# A nanobody against an Ig-like domain-containing protein

The target is an Ig-like domain-containing protein from Pseudomonadota.

Target sequence: SPPATTPYTDSTAPLMPAAPVIVVNGDETLSISGGVGAAEPGSVISVTFPDGSVGTTAVGSDGSYGPVTSSTPQTTGIVSTVATDVQGNVSP

Starting nanobody, numbered sequentially like the target: QVQLQESGGGLVQPGGSLRLSCAASGSDIRLALVGWYRQAPGKQREPVAISLIGSPDIYAEPVKGRFTISRDNAQNKVYLQMNSLKPEDTAVYYCWLIDPIRREKSWGQGTQVTVSS

A model of the two together, with the target as the first chain:
Amino acid sequence: SPPATTPYTDSTAPLMPAAPVIVVNGDETLSISGGVGAAEPGSVISVTFPDGSVGTTAVGSDGSYGPVTSSTPQTTGIVSTVATDVQGNVSP
Amino acid sequence: QVQLQESGGGLVQPGGSLRLSCAASGSDIRLALVGWYRQAPGKQREPVAISLIGSPDIYAEPVKGRFTISRDNAQNKVYLQMNSLKPEDTAVYYCWLIDPIRREKSWGQGTQVTVSS
């Protein structure tokens, strides 16, 4: 976040999220999650689905997150995840 | 270049309601993290609400149950509905946007909300 409250705790960017668990649902939507310790608590995970759409979720106190489910069926492609500190840091 | 313009602030009595609006340009809010901060005189900015995509929105404890964040994707706007306002809600409210792909952060100029009798 900006200026009046710029977080000096962001002297290190949030850790890169561990590889997500990906589930293909019966309607071919995708659900993305991370287990305990998968991401930094208090951050937000942004998931980009193969069609380019985005879903987001908060990381729990135990480091787990999700599931984040696509709104439409997906085809073959890349799923990517990015963690953002709510104060503005984004994982590589 | 992302630009954000807040509107809808004003003077309101305790218990009243206001709806803040944030018009975004230069970024598609469907792909972004968007939210609101507020800053009271002499205090640090504090989070108010974060709009998530496909997951429940996040609210700061002092505003849970009273404030609702929402999006209008067609107009590329973000809203903050503020009900049951208290004098403690008096602050400048800022819309913000974070593009997680481009790793860019943007803020608006803010809109003043004053809650007083």

Every structure and effect on binding described here is a computed estimate, presumably reasonable but never measured.

## The CDR3 and CDR2 loops

Round 1 makes K105G in the binder's CDR3, where Lys105 only grazes the target's Gln87. With this mutation, the binder is predicted to bind more readily, and the variant becomes the working design. Gly105 just brushes the target's Val90, but the binder shifts, and its framework Tyr37 now packs against the target's Gln87 and Gly88 and hydrogen-bonds to the Gly88 backbone. Removing the long side chain may make room for this seating.

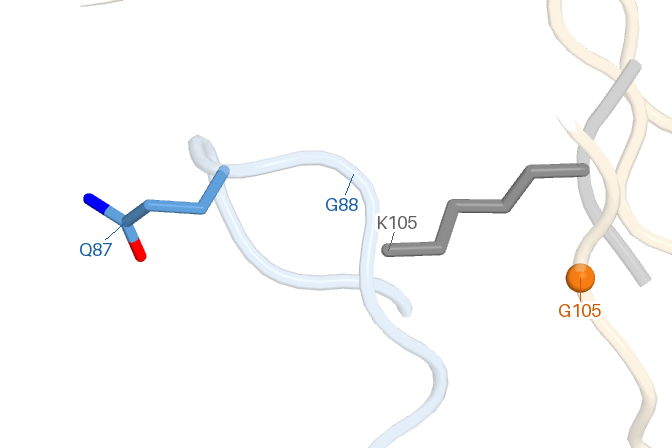
K105G near the target's Gln87 and Gly88, with the old side chain in gray, the new in orange and target residues in blue. In every panel, a dashed line is a polar contact in that particular model; a bond that most other predictions lack is treated as absent in the text.

Round 2 tries S55Y in CDR2, where Ser55 hydrogen-bonds to the backbone of the target's Thr56. The mutation severely compromises predicted affinity and is dropped. No reliable pose emerges, though a bulky ring plausibly cannot put its hydroxyl where serine does.

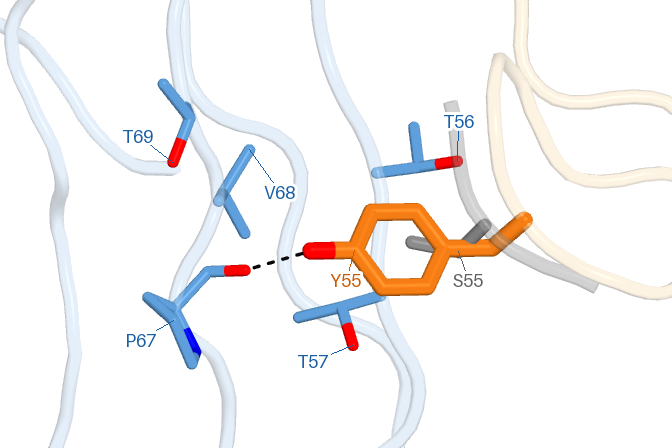
S55Y with the target's Thr56, Thr57 and Pro67 to Thr69.

Round 3 makes I98V, shortening a CDR3 side chain that rests on the target's Thr84 and Val90. The variant is expected to bind about as well, and the working design keeps isoleucine. Val98 touches Val90 but not Thr84, suggesting that the lost contact contributes little.

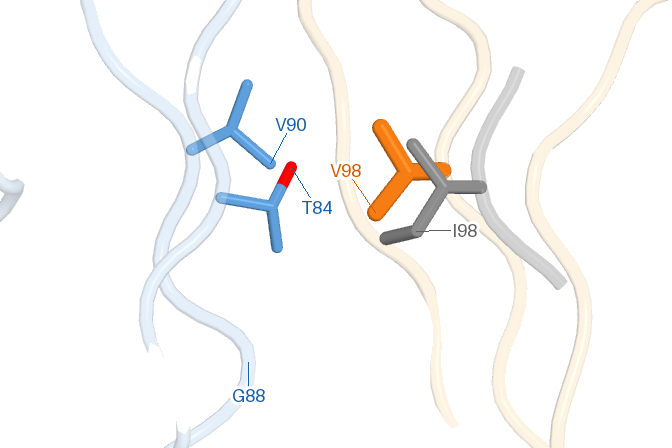
I98V with the target's Thr84, Gly88 and Val90.

Round 4 introduces L52F in CDR2, where Leu52 nestles against the target's Val44, Thr56 and Thr57. Predicted binding suffers badly, and leucine stays. The complex cannot be placed with confidence; a rigid aromatic ring may be too large for the space among these short, branched side chains.

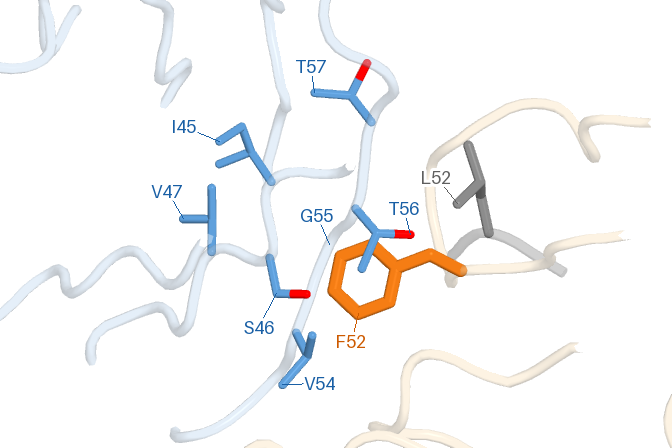
L52F, laid onto the earlier design's pose, with the target's Ile45 to Val47 and Val54 to Thr57.

## Along the target's Ser53 to Ala58

Round 5 combines L31N in CDR1 with I98Y in CDR3. Leu31 lies against the target's Ser53 and Val54, and Ile98 against its Thr84 and Val90. Under the pair, modelled binding is better, and both are carried forward. Asn31 keeps leucine's contacts and adds a hydrogen bond to the Val54 backbone, while Tyr98 rests on Thr84. The binder's Tyr37 moves over to the target's Asn89, and its Arg45 reaches Val90. An amide suits an exposed strand backbone, but this round cannot divide the credit between the mutations.

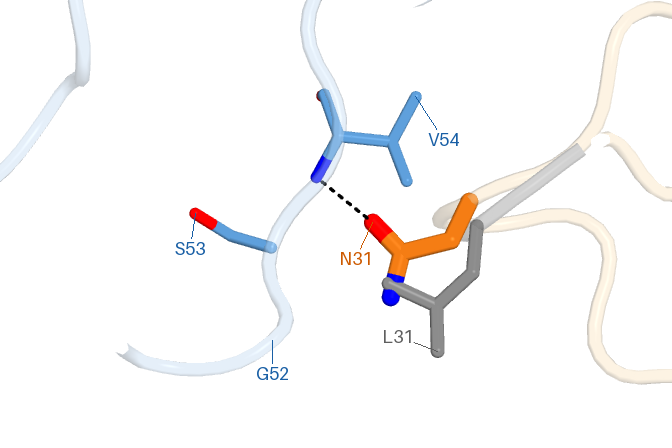
L31N with the target's Gly52, Ser53 and Val54.

Round 6 tests S55D, replacing the serine that bonds to the target's Thr56 backbone and leans on Thr57. If the mutation goes ahead, the working design is expected to remain the better binder, so it is set aside. Asp55 hydrogen-bonds to Thr57 instead, and the binder's contacts with the target's Ser53 and Ala58 lapse. A carboxylate cannot donate a hydrogen bond as a hydroxyl can, and the substitute bond seems a poor exchange.

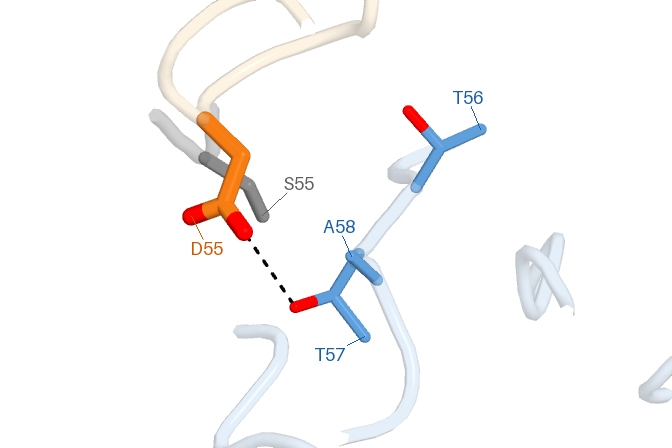
S55D with the target's Thr56, Thr57 and Ala58.

Round 7 pairs N31L with P56G. The binder's Asn31 touches the target's Ser53 and bonds to the Val54 backbone, while its Pro56, in CDR2, has no lasting contact. So altered, the binder is predicted to bind far less readily, and neither mutation is kept. There is no dependable pose to inspect. Leucine forfeits the amide and glycine may loosen CDR2, so either could be responsible.

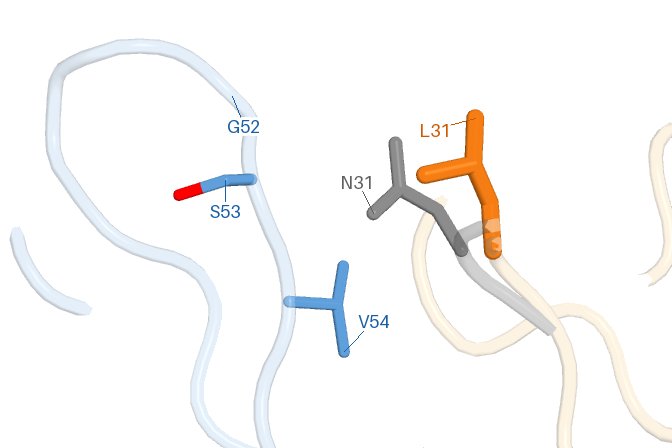
N31L with the target's Gly52, Ser53 and Val54.

## Around the target's Val82 to Pro92

Round 8 makes I58L in CDR2, where Ile58 touches only the target's Ala58. The mutation boosts predicted affinity and joins the working design. Leu58 keeps that contact and also reaches the target's Val90, Ser91 and Pro92. The binder's Tyr59 forms a backbone-to-backbone hydrogen bond with Ser91, and its Pro47 settles on Gly88 and Val90, while the contacts of Tyr37 with Asn89 and Arg45 with Val90 disappear. Moving the branch one carbon outward apparently lets the side chain bridge a target strand and loop.

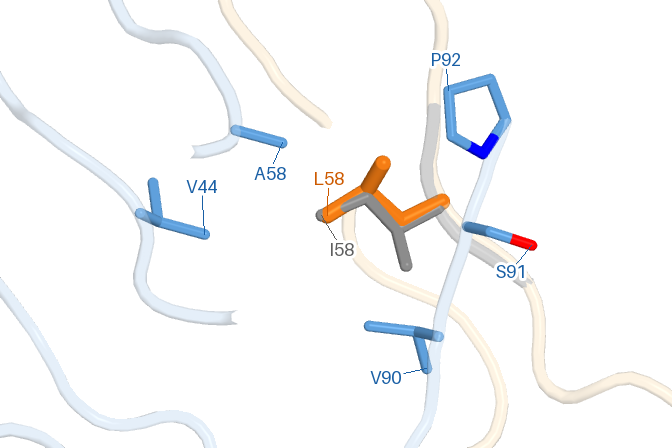
I58L, with the old binder laid onto the new pose, among the target's Val44, Ala58 and Val90 to Pro92.

Round 9 combines N31L and Y98L. Asn31 holds the target's Ser53 and Val54, and Tyr98 by now lies on its Val82. The variant is computed to bind much worse and is discarded. Leu31 touches Val54 without a hydrogen bond, and Leu98 turns to the target's Val90. The binder shifts, pulling its Pro47 off the target's Gln87, Gly88 and Val90. Either substitution could drive the rearrangement.

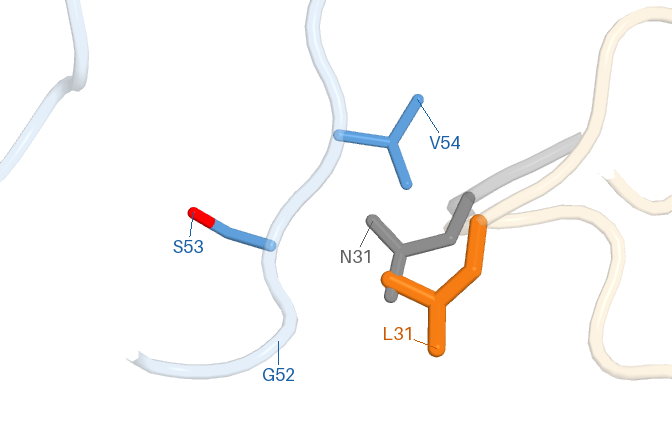
N31L beside the target's Gly52, Ser53 and Val54.

Round 10 tries S55G, removing the side chain that bonds to the target's Thr56 backbone and touches Thr57. Modelled binding suffers greatly, and serine is retained. Gly55 hardly reaches Thr56, and the binder's Lys64 stops packing on the target's Ser91. Small size alone therefore seems insufficient; the hydroxyl probably matters, and glycine may also make the loop too flexible.

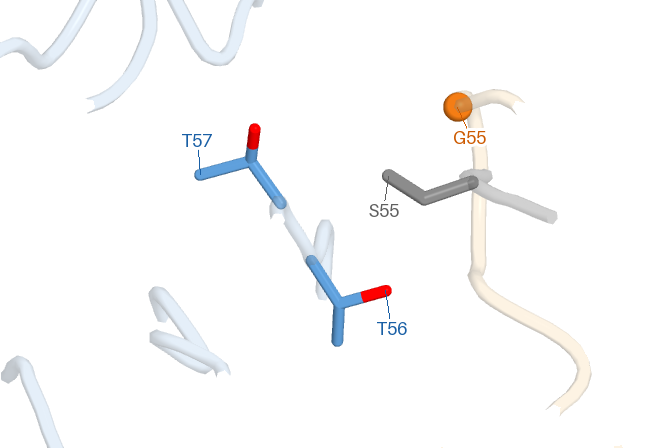
S55G with the target's Thr56 and Thr57.

Round 11 introduces D57A in CDR2, where Asp57 merely skims the target's Ser91 and Pro92. Under this mutation, predicted binding is far worse, so aspartate stays. Ala57 makes no stable contact, and in a shifted pose the binder's Ser55, Leu58 and Pro47 lose the target's Thr57, Val90 and Gly88, respectively. Aspartate's own faint contacts do not explain so large a loss; it may help shape CDR2.

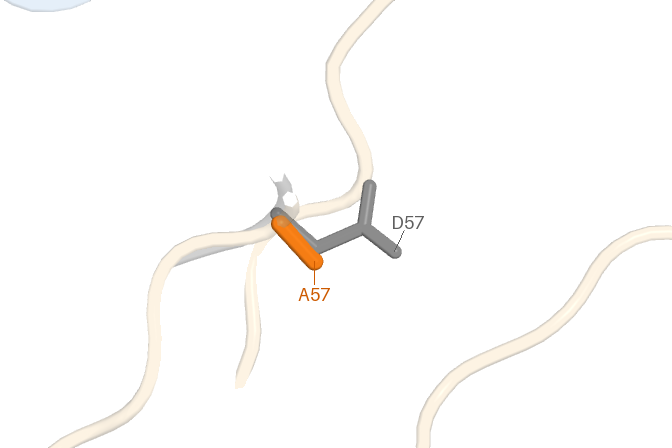
D57A, with no target residue close enough to be drawn.

Round 12 makes W96N at the base of CDR3, where Trp96 rests on the target's Thr84. The variant is expected to match the working design, which is left unchanged. Asn96 has no persistent contact, and the binder's Leu33 loses the target's Thr56. The large indole ring seems to add little to binding.

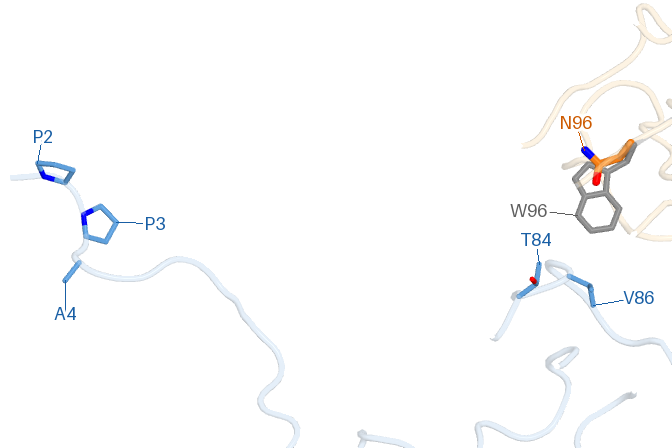
W96N with the target's Pro2 to Ala4, Thr84 and Val86.

Round 13 couples Y59F with G105L. The binder's Tyr59 bonds backbone to backbone with the target's Ser91, while Gly105 has no regular partner. Carrying both, the binder is predicted to bind much less readily, and both are rejected. Phe59 loses the bond, Leu105 lands on the target's Val90, and the binder shifts so that its Pro47 and Leu58 leave that valine. Renewed bulk at position 105 would fit round 1, but the missing tyrosine hydroxyl cannot be excluded as a cause.

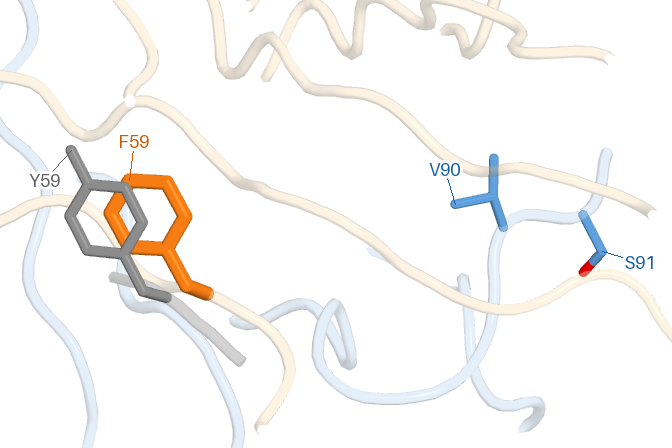
Y59F with the target's Val90 and Ser91.

## CDR1 and the neighbouring loops

Round 14 tests N31S, shortening the residue that touches the target's Ser53 and Val54 and bonds to the Val54 backbone. The mutation compromises modelled affinity and is not kept. Ser31 only packs against Val54, and across the interface the binder's Pro47 and Leu58 release the target's Val90. Serine is polar, but probably too short to make asparagine's bond.

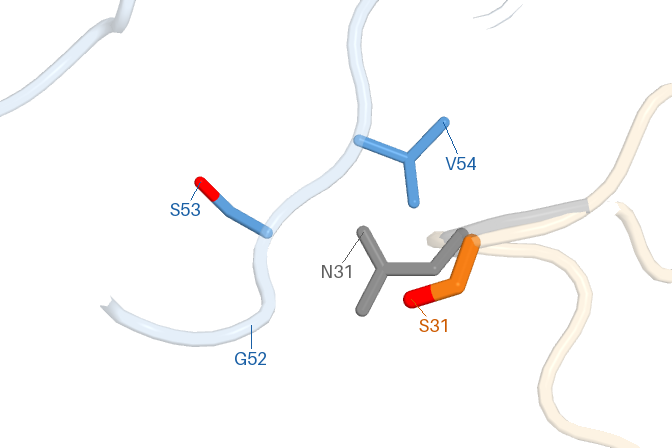
N31S with the target's Gly52, Ser53 and Val54.

Round 15 makes N31D, giving the same partner of the target's Ser53 and Val54 a charge with little change in shape. The variant is predicted to bind worse, and asparagine stays. Asp31 touches Val54 without bonding to it, the pose shifts, and the binder's Pro47 and Leu58 again leave the target's Val90. Asparagine likely donates its hydrogen bond to a backbone carbonyl, which aspartate cannot do.

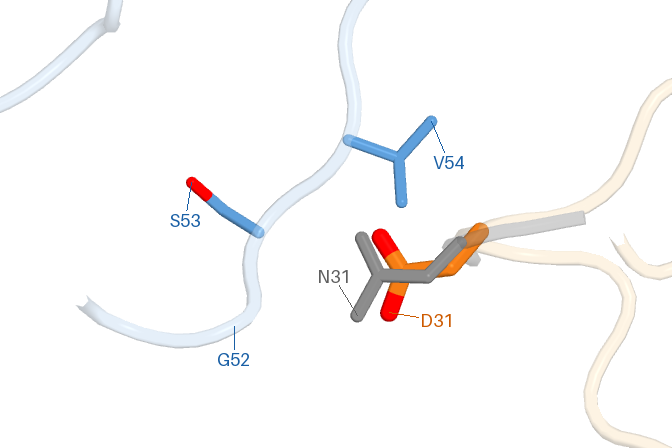
N31D with the target's Gly52, Ser53 and Val54.

Round 16 pairs L33I with Y59H. Leu33, in CDR1, spans the target's Val44, Thr56 and Thr84, and Tyr59 bonds to the backbone of its Ser91. Computed binding suffers, and the pair is dropped. His59 preserves the backbone bond, whereas Ile33 misses Thr84. The binder's Ile50 also loses the target's Val86, and its Lys64 no longer packs on Ser91. Poorer reach at position 33 is a plausible cause, although histidine may share the blame.

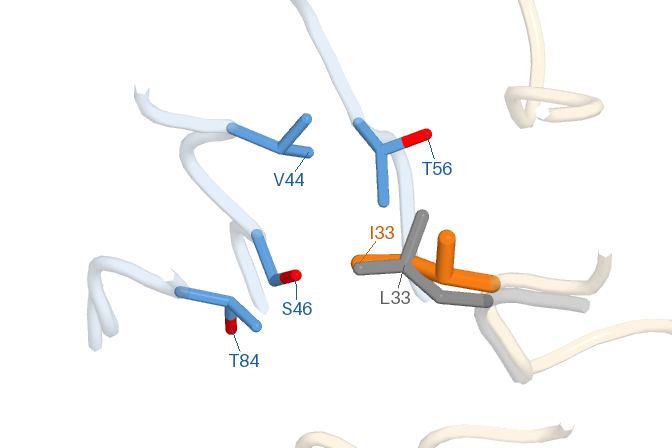
L33I with the target's Val44, Ser46, Thr56 and Thr84.

Round 17 applies Y98L alone, replacing the CDR3 ring that lies on the target's Val82. Under this mutation, predicted binding is much worse, and tyrosine is retained. As in round 9, Leu98 turns to the target's Val90, the pose shifts, and the binder's Pro47 loses Gln87, Gly88 and Val90. This mutation is thus enough to produce that rearrangement. The aliphatic residues tried here all touch Val90, whereas tyrosine may leave it free for Pro47 and Leu58.

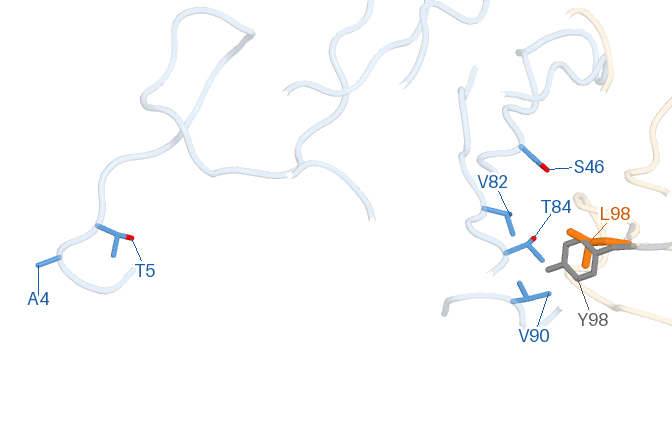
Y98L with the target's Ala4, Thr5, Ser46, Val82, Thr84 and Val90.

Round 18 revisits S55Y in the present working design, where Ser55 still engages the target's Thr56 backbone and Thr57. The working design is expected to remain by far the better binder and is kept. Tyr55 lies on the target's Thr57 and Ala58 without the hydrogen bond, and the binder shifts, drawing its Leu58 away from Val90 and Ser91. Extra packing apparently cannot replace a well-placed hydroxyl.

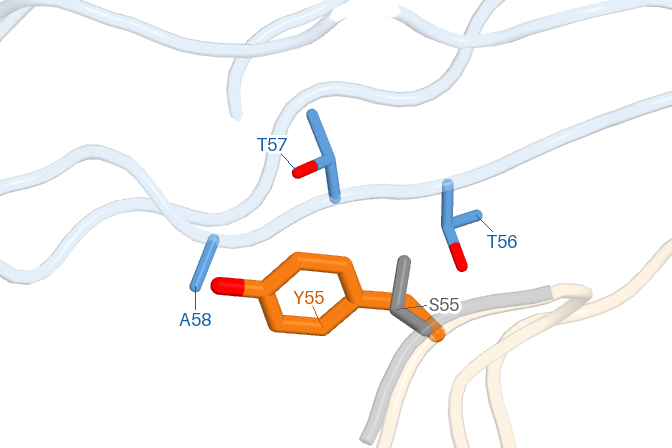
S55Y with the target's Thr56, Thr57 and Ala58.

Round 19 makes L33V, trimming the leucine that covers the target's Val44, Thr56 and Thr84. With valine, the binder is predicted to bind less readily, so leucine stays. Val33 makes only glancing contact with the target's Val44, Ser46 and Thr56, and the binder's Asn31 and Ile101 lose Ser53 and Thr48, respectively. Like isoleucine, valine branches close to the backbone and seems unable to span this patch.

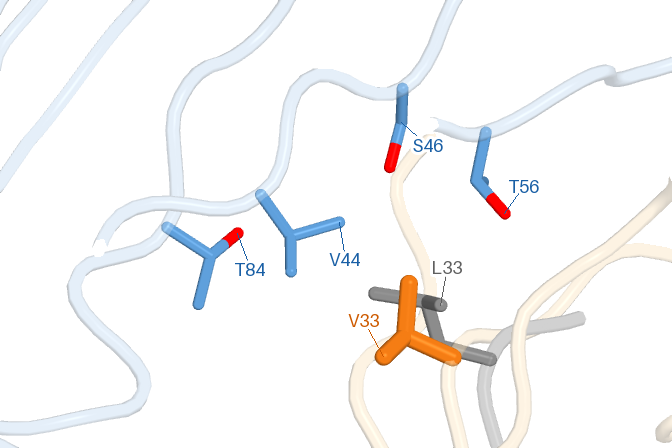
L33V with the target's Val44, Ser46, Thr56 and Thr84.

## What the target asks of a binder

The best design is the one reached in round 8, carrying L31N, I58L, I98Y and K105G. Its interface is modelled with confidence, and it is predicted to bind far better than the starting nanobody.

Final sequence: QVQLQESGGGLVQPGGSLRLSCAASGSDIRNALVGWYRQAPGKQREPVAISLIGSPDLYAEPVKGRFTISRDNAQNKVYLQMNSLKPEDTAVYYCWLYDPIRREGSWGQGTQVTVSS

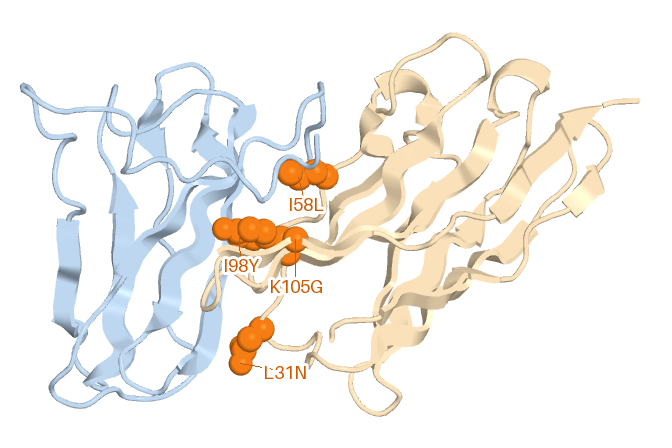
The final complex, with the target in pale blue, the binder in pale orange and the side chains that differ from the start as orange spheres.

The predictions favor a binder that hydrogen-bonds to the target's backbone at two sites. Along the strand, the binder's Asn31 engages Val54, and its Ser55 and the backbone of Ile53 engage Thr56; positions 31 and 55 appear to need neutral polar side chains of just the right length. At the target's loop, the binder's Tyr59 backbone bonds to Ser91, supported by Lys64 at Ser91 and Pro92 and by Tyr37 at Val86.

Between these sites, the predictions favor closely fitted packing. Leucines at binder positions 33 and 52 cover the target's Val44 and Thr56, Leu58 bridges its Ala58 and Val90 to Pro92, Pro47 lies on the loop, and Tyr98 rests on Val82. Glycine is favored over lysine at 105, and Asp57 is worth keeping despite its scant contact, whereas Trp96 looks replaceable.

The changes to avoid, by the same predictions, are aromatic bulk at binder positions 52 and 55, glycine at 55, aspartate at 31 or 55, shorter side chains at 31 or 33, and leucine at 98. Many unfavorable variants pull Pro47 or Leu58 off the target's loop, so a new contact is best judged by what it displaces elsewhere.